Student: The target is a DUF3791 domain-containing protein from the FCB group, possibly a single domain of it: MTYEQLDFTTYCIGLLACRLGMNQRDVYDKLKESSILDDYIVKAYEVLHTFSSDYIADDLLGYMKEKGVIE

The starting antibody Fv, numbered sequentially along its heavy (H:) and light (L:) chains, is: VH: EVQLVESGGGLVQPGGSLRLSCVASGFTDDYYRMNWVRQAPGKGLEWLSYITSYDGYIYYADSVKGRFTISRDNAKNSMYLQMNSLRAEDTAVYYCVRRVYGRSRGGSPFTFESWGQGTLVTVSS VL: DIVMTQSPLSLPVTPGEPASISCRSSQSLLLFDRIKLDWYLQKPGQSPQLLIYLASNRASGVPDRFSGSGSGTDFTLKISRVEAEDVGVYYCMQNFGTYTFGQGTRLEIK

Here is the predicted structure of the unmutated complex.
């Protein structure tokens, strides 16, 4: 994981914590449990970080729902 | 159930202006996007613009950037499309479309799920 | 900008027979394992409605005779046995950072 990927991952966790009304640790745990953190946020960094923050948040929330880690 | 009702369509001359309204009811979630999509007579669908519900962030398609302005009044559950410098090619049915976060229907929370009936805009001399 | 191209633009079908609609994007819609492609149906006199999301998932209430498939740039919507209620215009739409519809495919009963 590069520094840029780590920074982006931290940013995504913050976005989701705000949108879900959850603390960042719980968001991290759900992203890790679903493999979205390691397999999507990190690996798709080169494309995903170019999108708007609203698109990123909506996309990640949708993916978390698909994986069953949120309602 | 979510219901969307567009209004404000009509006949306008080229170069004129028109303001469309969309009133939403059945609203249940804090996070959703309101969109304008149009369909010229006999043509396909064209996405135009959206505004987010929580911070009012705004995006435009290149075809309307600079001429159209989207806005929202959360107290009235209403969205507006101000159309300026209208051209004949802007003649279309204009749909208000809701994109939602957190819906349980069908397992897809972020699609264009609710569409209004449309309002016709005719730009002609 | 991502260009979406559908074929055919007009599709007359005998009731009970299969139908197939193609959609092609000017760039890959694959982001990791998710294909950012949806299908909509606009029945005569109605607003469009969602049929398929993420290339292959049926929306709620959509009959299982509808199926979607595809790869990064080439996508197909299939109807195994066309019914009279399936008449309308079918649109693919990309949601890869922005939104663009294809031109539409008009399905008609012949």
């Amino acid at each position: 994981m590069t520094y840029e990927q780590l920074d982006f991952t931290t940013y995504c966790i913050g976005l989701l914590a705000c949108r879900l009304g959850m603390n960042q640790r719980d968001v991290y745990d759900k992203l890790k449990e679903s493999s979205i953190l390691d397999d999507y946020i990190v690996k798709a960094y080169e494309v995903l970080h170019t999108f708007s923050s609203d698109y990123i948040a909506d996309d990640l929330l949708g993916y978390m729902k698909e994986k069953g880690v949120i309602e | 159930e979510v219901q969307l009702v567009e209004s404000g369509g009509g006949l306008v001359q080229p170069g004129g202006s028109l303001r469309l309204s969309c009133v939403a009811s059945g609203f249940t979630d804090d996070y959703y996007r309101m969109n304008w999509v149009r369909q010229a007579p006999g043509k396909g669908l064209e996405w135009l613009s959206y505004i987010t519900s929580y911070d009012g962030y705004i995006y435009y398609a290149d075809s309307v950037k600079g001429r159209f302005t989207i806005s929202r009044d959360n107290a009235k559950n209403s969205m507006y499309l101000q159309m300026n410098s209208l051209r004949a090619e802007d003649t279309a049915v204009y749909y208000c479309v809701r994109r939602v976060y957190g819906r349980s229907r069908g397992g897809s929370p972020f699609t264009f799920e609710s569409w209004g009936q449309g309002t016709l805009v005719t730009v002609s001399s | 900008d991502i260009v979406m191209t559908q074929s055919p633009l007009s599709l007359p079908v005998t009731p009970g027979e299969p139908a197939s609609i193609s959609c092609r994007s000017s760039q890959s819609l694959l982001l990791f394992d998710r294909i950012k492609l949806d299908w909509y149906l606009q029945k005569p006199g109605q607003s469009p409605q969602l049929l398929i999301y993420l290339a292959s998932n049926r929306a709620s209430g959509v009959p299982d005779r509808f199926s979607g498939s595809g790869s990064g740039t080439d996508f197909t919507l299939k109807i195994s046995r066309v019914e009279a209620e399936d008449v309308g215009v079918y649109y693919c739409m990309q949601n890869f950072g922005t939104y663009t519809f294809g031109q539409g495919t008009r399905l008609e009963i012949k």

Tutor: All structures and effects on binding here are inferred by computation, not observed.

Student: What does H:F110M do?

Tutor: The modelled interaction gets weaker. H:Phe110, in CDR-H3, packs against target Asp58, while the methionine design has no reliable pose. A flexible chain may be a poor replacement for a flat ring.

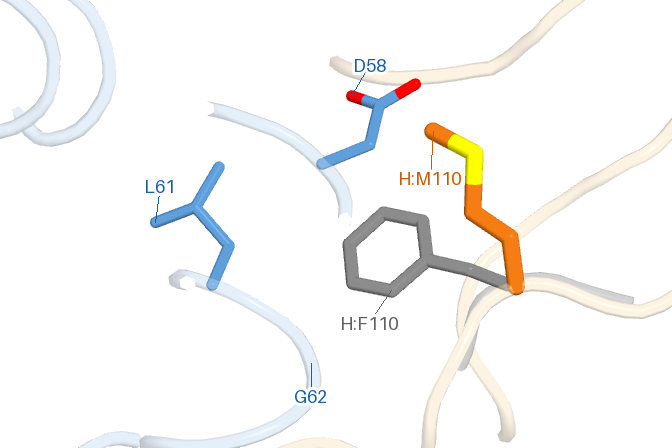
H:F110M laid onto the earlier pose near target Asp58, Leu61 and Gly62, with the old side chain gray, the new orange and the target blue. Only one of the repeated predictions is pictured each time, with dashes for its possible hydrogen bonds; the discussion ignores those that don't recur across predictions.

Student: And H:F110H?

Tutor: It is much less likely to bind, by the model, and again cannot be placed confidently. Histidine keeps a ring but is smaller and more polar, so both results suggest a need for phenylalanine's broad nonpolar face.

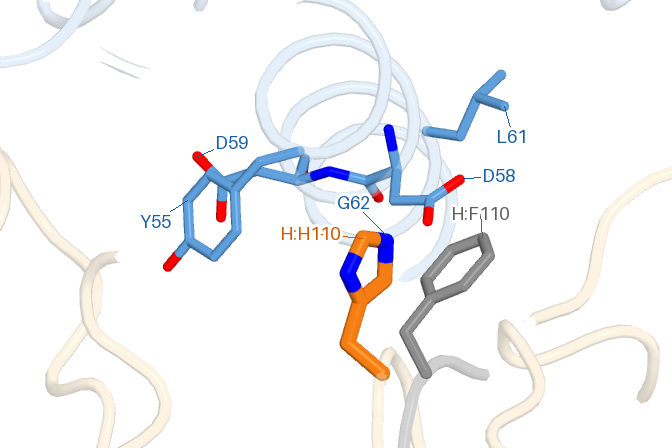
H:F110H laid onto the earlier pose near target Tyr55, Asp58, Asp59, Leu61 and Gly62.

Student: What about H:Y57F/L:L54I?

Tutor: The pair is expected to reduce affinity sharply. H:Tyr57 in CDR-H2 only grazes target Asp54, and L:Leu54 in CDR-L2 only grazes target Glu66, yet the pose becomes uncertain. Such light contacts don't explain it, and neither substitution can be singled out.

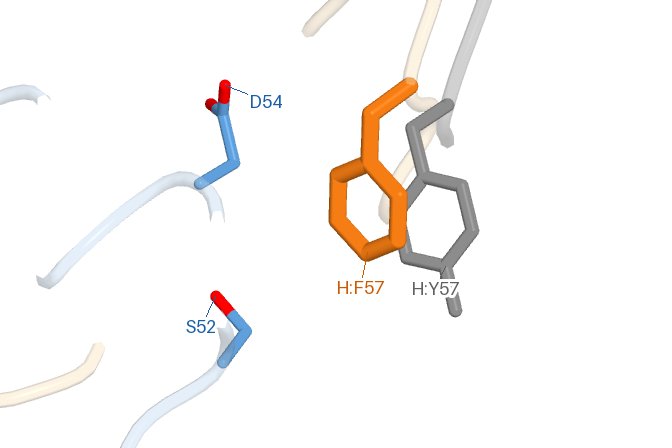
H:Y57F beside target Ser52 and Asp54.

Student: How does L:F32T fare?

Tutor: The modelled interaction gets stronger, making this the current lead. In CDR-L1, phenylalanine lay against target Asp39 and Tyr40; threonine meets Tyr40, Lys43 and Ala44, perhaps because a compact side chain fits closer to that helix. L:Lys36 gains a hydrogen bond to target Tyr40, although L:Asp33 loses its bond to target Tyr63 and L:Arg34 its salt bridge to target Asp59.

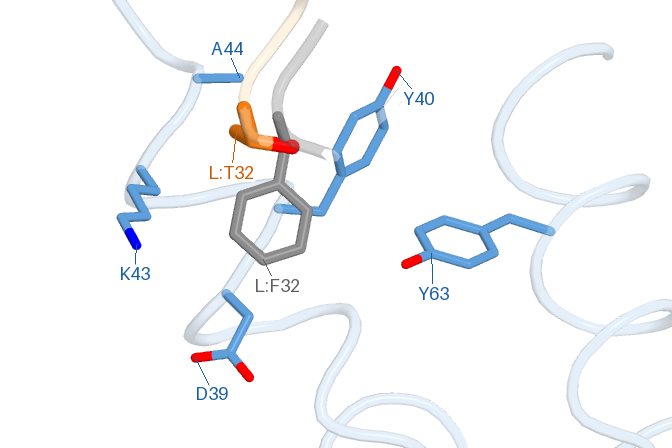
L:F32T among target Asp39, Tyr40, Lys43, Ala44 and Tyr63.

Student: What happens with H:G102I?

Tutor: By the model, it is less likely to bind than the current lead. This CDR-H3 glycine has no stable contact in that lead, and isoleucine merely brushes target Lys65. The loop may need glycine's backbone freedom.

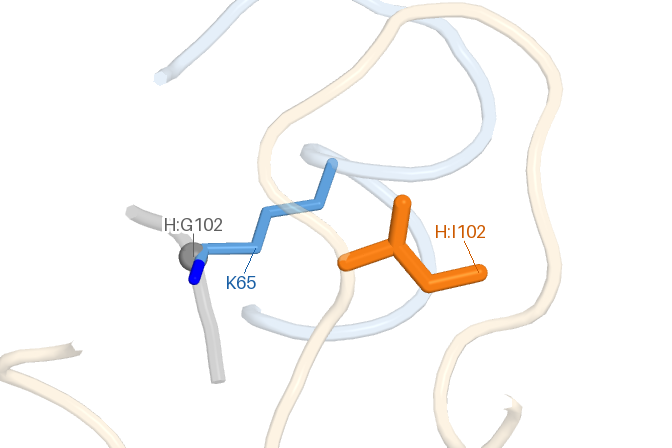
H:G102I near target Lys65, with the old binder laid onto the new pose.

Student: And L:K36R?

Tutor: A large drop in affinity is expected. L:Lys36, in CDR-L1, hydrogen-bonds to target Tyr40 and forms a salt bridge with target Asp59. Arginine keeps the charge but gives no dependable pose, possibly because its wider tip cannot fit between those partners.

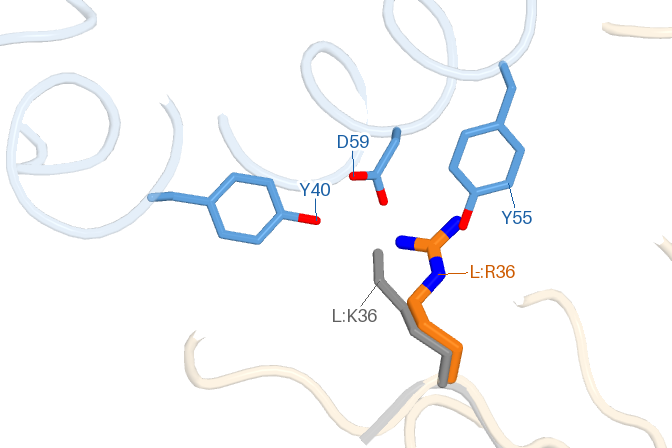
L:K36R laid onto the earlier pose near target Tyr40, Tyr55 and Asp59.

Student: What does H:R103N change?

Tutor: Predicted affinity stays about level, and it is not carried forward. The CDR-H3 arginine makes no lasting contact and asparagine only skims target Lys65, so little seems at stake.

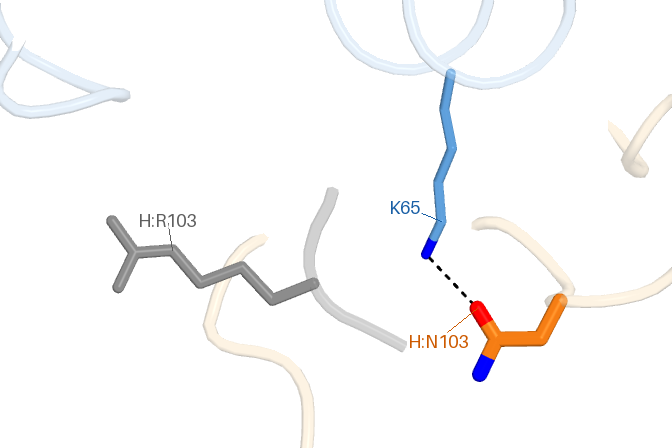
H:R103N near target Lys65, with the old binder laid onto the new pose.

Student: How about L:F96L?

Tutor: The modelled interaction gets far weaker. L:Phe96 in CDR-L3 rests on target Val47 and Phe51, whereas the leucine design finds no convincing pose. This nonpolar patch probably needs the ring's reach as well as its hydrophobicity.

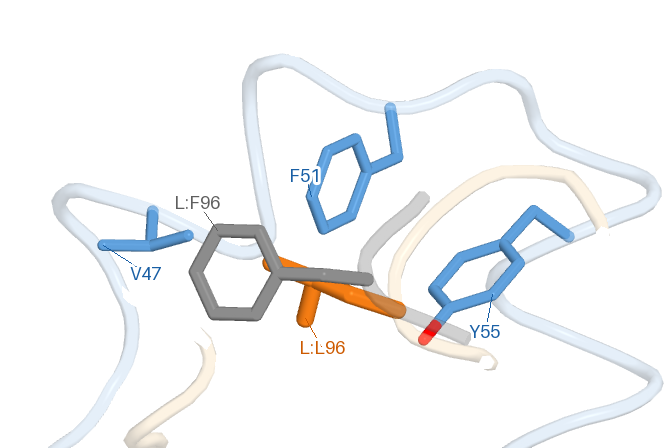
L:F96L beside target Val47, Phe51 and Tyr55.

Student: And L:L31K?

Tutor: That design is far less likely to bind, by the model. L:Leu31 in CDR-L1 nestles against target Tyr40, Ala44, Val47 and Leu48. With lysine the pose is unresolved, plausibly because burying a charge in such oily surroundings is costly.

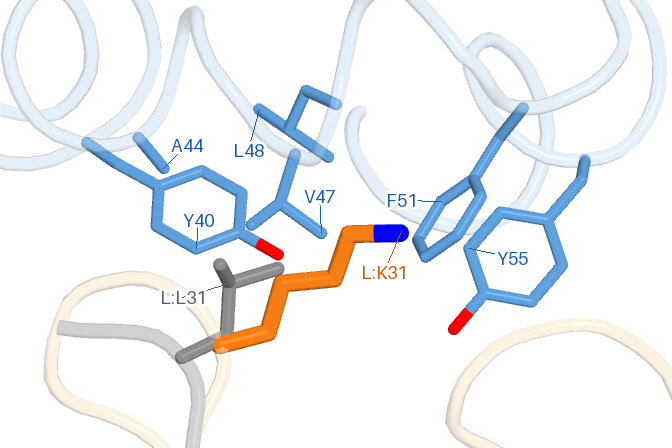
L:L31K laid onto the earlier pose near target Tyr40, Ala44, Val47, Leu48, Phe51 and Tyr55.

Student: What comes of H:R33G/H:Y101W?

Tutor: Together they are expected to enhance affinity, and both join the current lead. H:Arg33 in CDR-H1 hydrogen-bonded to the target's Asp54 backbone and made packing and a salt bridge with Asp58; glycine keeps none of that. In CDR-H3, H:Tyr101 packed on target Asp58 and Leu61, while tryptophan covers Leu61 and Lys65. H:Asp55 also loses a salt bridge to target Arg19. The contacts don't readily explain the gain, and neither substitution can take the credit alone.

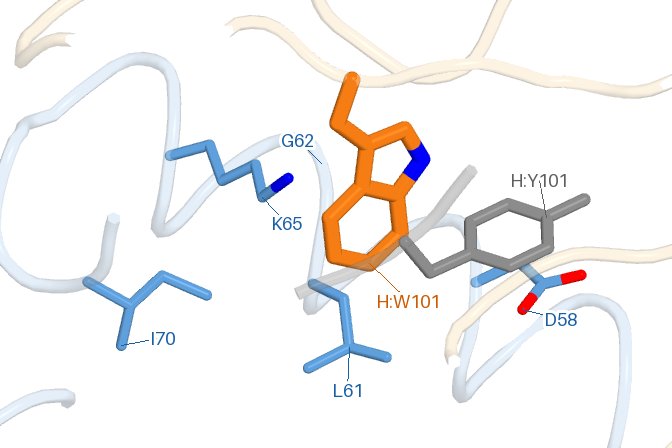
H:Y101W near target Asp58, Leu61, Gly62, Lys65 and Ile70, with the old binder laid onto the new pose.

Student: What about H:T52Y?

Tutor: It greatly weakens the modelled interaction. The CDR-H2 threonine sits against target Asp54; tyrosine instead reaches Arg19 and Leu61, and H:Tyr50 gains a hydrogen bond to target Asp58. Despite these new contacts, the bulky ring may dislodge the loop from a better position.

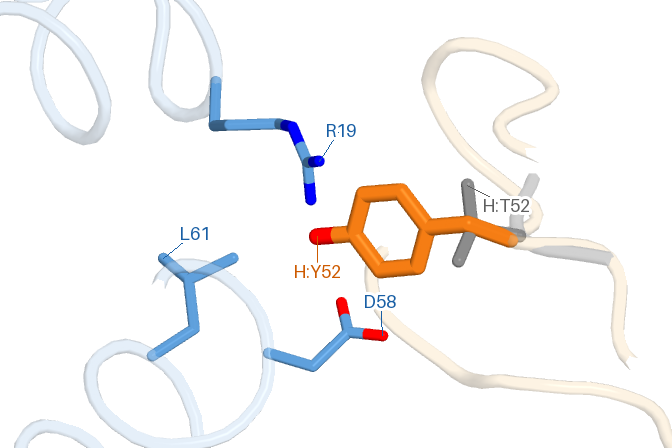
H:T52Y near target Arg19, Asp58 and Leu61, with the old binder laid onto the new pose.

Student: And H:R99G?

Tutor: Expected affinity falls steeply. H:Arg99 in CDR-H3 forms a salt bridge with target Asp58, and with glycine no trustworthy pose emerges. With H:Arg33 already gone, that aspartate presumably loses its remaining positive partner.

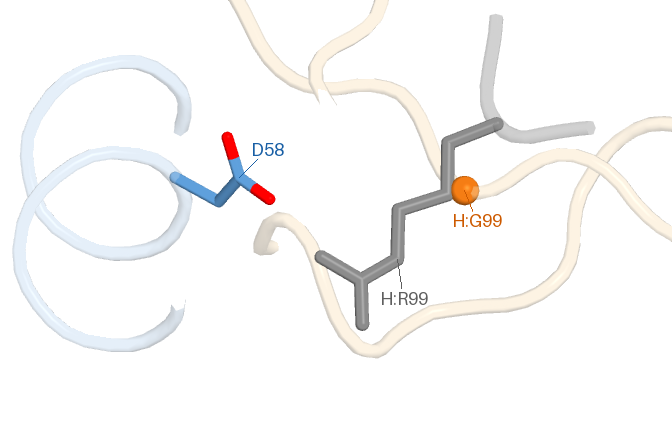
H:R99G laid onto the earlier pose near target Asp58.

Student: How does L:N95D do?

Tutor: It is about as likely to bind, by the model, so the current lead stands. Both residues at this CDR-L3 position hydrogen-bond to target Tyr55 through backbone and side chain, which fits their similar shapes. L:Lys36 loses its bond to target Tyr40 at no evident net cost.

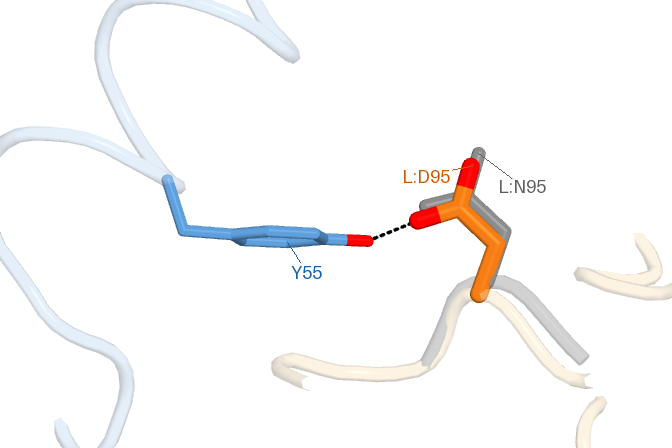
L:N95D beside target Tyr55.

Student: What does L:T32I do?

Tutor: It is expected to enhance affinity and becomes the current lead. Isoleucine meets the same target Tyr40, Lys43 and Ala44, probably keeping threonine's branched fit while adding nonpolar surface. L:Asp33 regains its hydrogen bond to target Tyr63 and L:Arg34 its salt bridge to target Asp59, while L:Asn95 loses its side-chain bond to target Tyr55.

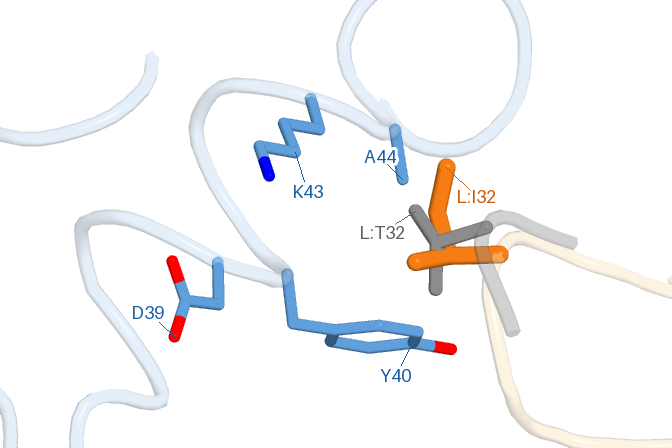
L:T32I among target Asp39, Tyr40, Lys43 and Ala44.

Student: And L:L54F?

Tutor: Binding becomes much less likely, by the model. Phenylalanine presses on target Glu66, which the CDR-L2 leucine scarcely reached, and H:Tyr54 loses its packing on target Cys18. The larger ring may shift the whole binder.

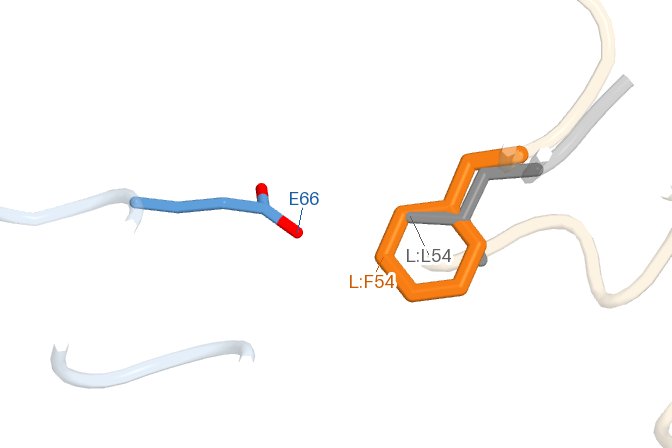
L:L54F beside target Glu66.

Student: What about H:W101Q?

Tutor: The modelled interaction strengthens, and this design is now the current lead. Tryptophan packed on target Leu61 and Lys65; glutamine keeps only Lys65. Fewer contacts don't explain a gain, though a slimmer, polar side chain may sit more comfortably beside that lysine.

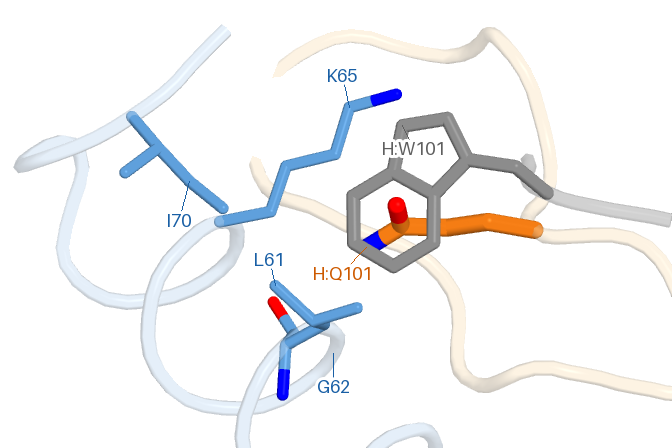
H:W101Q near target Leu61, Gly62, Lys65 and Ile70.

Student: And H:Y54L?

Tutor: The modelled interaction is essentially unchanged, and the substitution is not kept. The CDR-H2 tyrosine packs on target Cys18, while leucine makes no steady contact, suggesting that this packing contributes little.

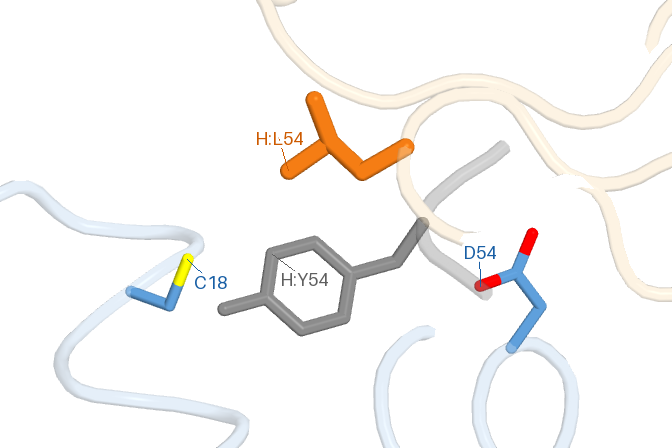
H:Y54L near target Cys18 and Asp54.

Student: Which design is best overall?

Tutor: The one carrying H:R33G/H:Y101Q/L:F32I relative to the start. It has a confidently predicted interface and is far more likely to bind, by the model: VH: EVQLVESGGGLVQPGGSLRLSCVASGFTDDYYGMNWVRQAPGKGLEWLSYITSYDGYIYYADSVKGRFTISRDNAKNSMYLQMNSLRAEDTAVYYCVRRVQGRSRGGSPFTFESWGQGTLVTVSS VL: DIVMTQSPLSLPVTPGEPASISCRSSQSLLLIDRIKLDWYLQKPGQSPQLLIYLASNRASGVPDRFSGSGSGTDFTLKISRVEAEDVGVYYCMQNFGTYTFGQGTRLEIK

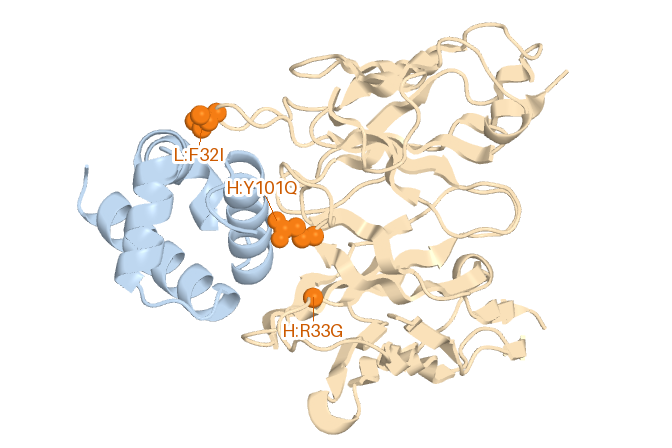
The final complex, with the target pale blue, the binder pale orange and side chains that differ from the start as orange spheres.

Student: What does this target want from a binder?

Tutor: The predictions favor nonpolar cover for the target's Tyr40, Ala44, Val47 and Phe51, supplied by L:Leu31, a branched L:Ile32 and an aromatic L:Phe96. They favor H:Phe110 against target Asp58 and Leu61, and positive partners for the aspartates: H:Arg99 for target Asp58, and lysine rather than arginine at L:36 for target Asp59. Near target Lys65, they prefer glutamine to tryptophan at H:101 and glycine to isoleucine at H:102.

They disfavor a charge at L:31, replacing the rings at H:110 and L:96, removing H:Arg99, and bulky aromatics at H:52 or L:54, even when these add contacts.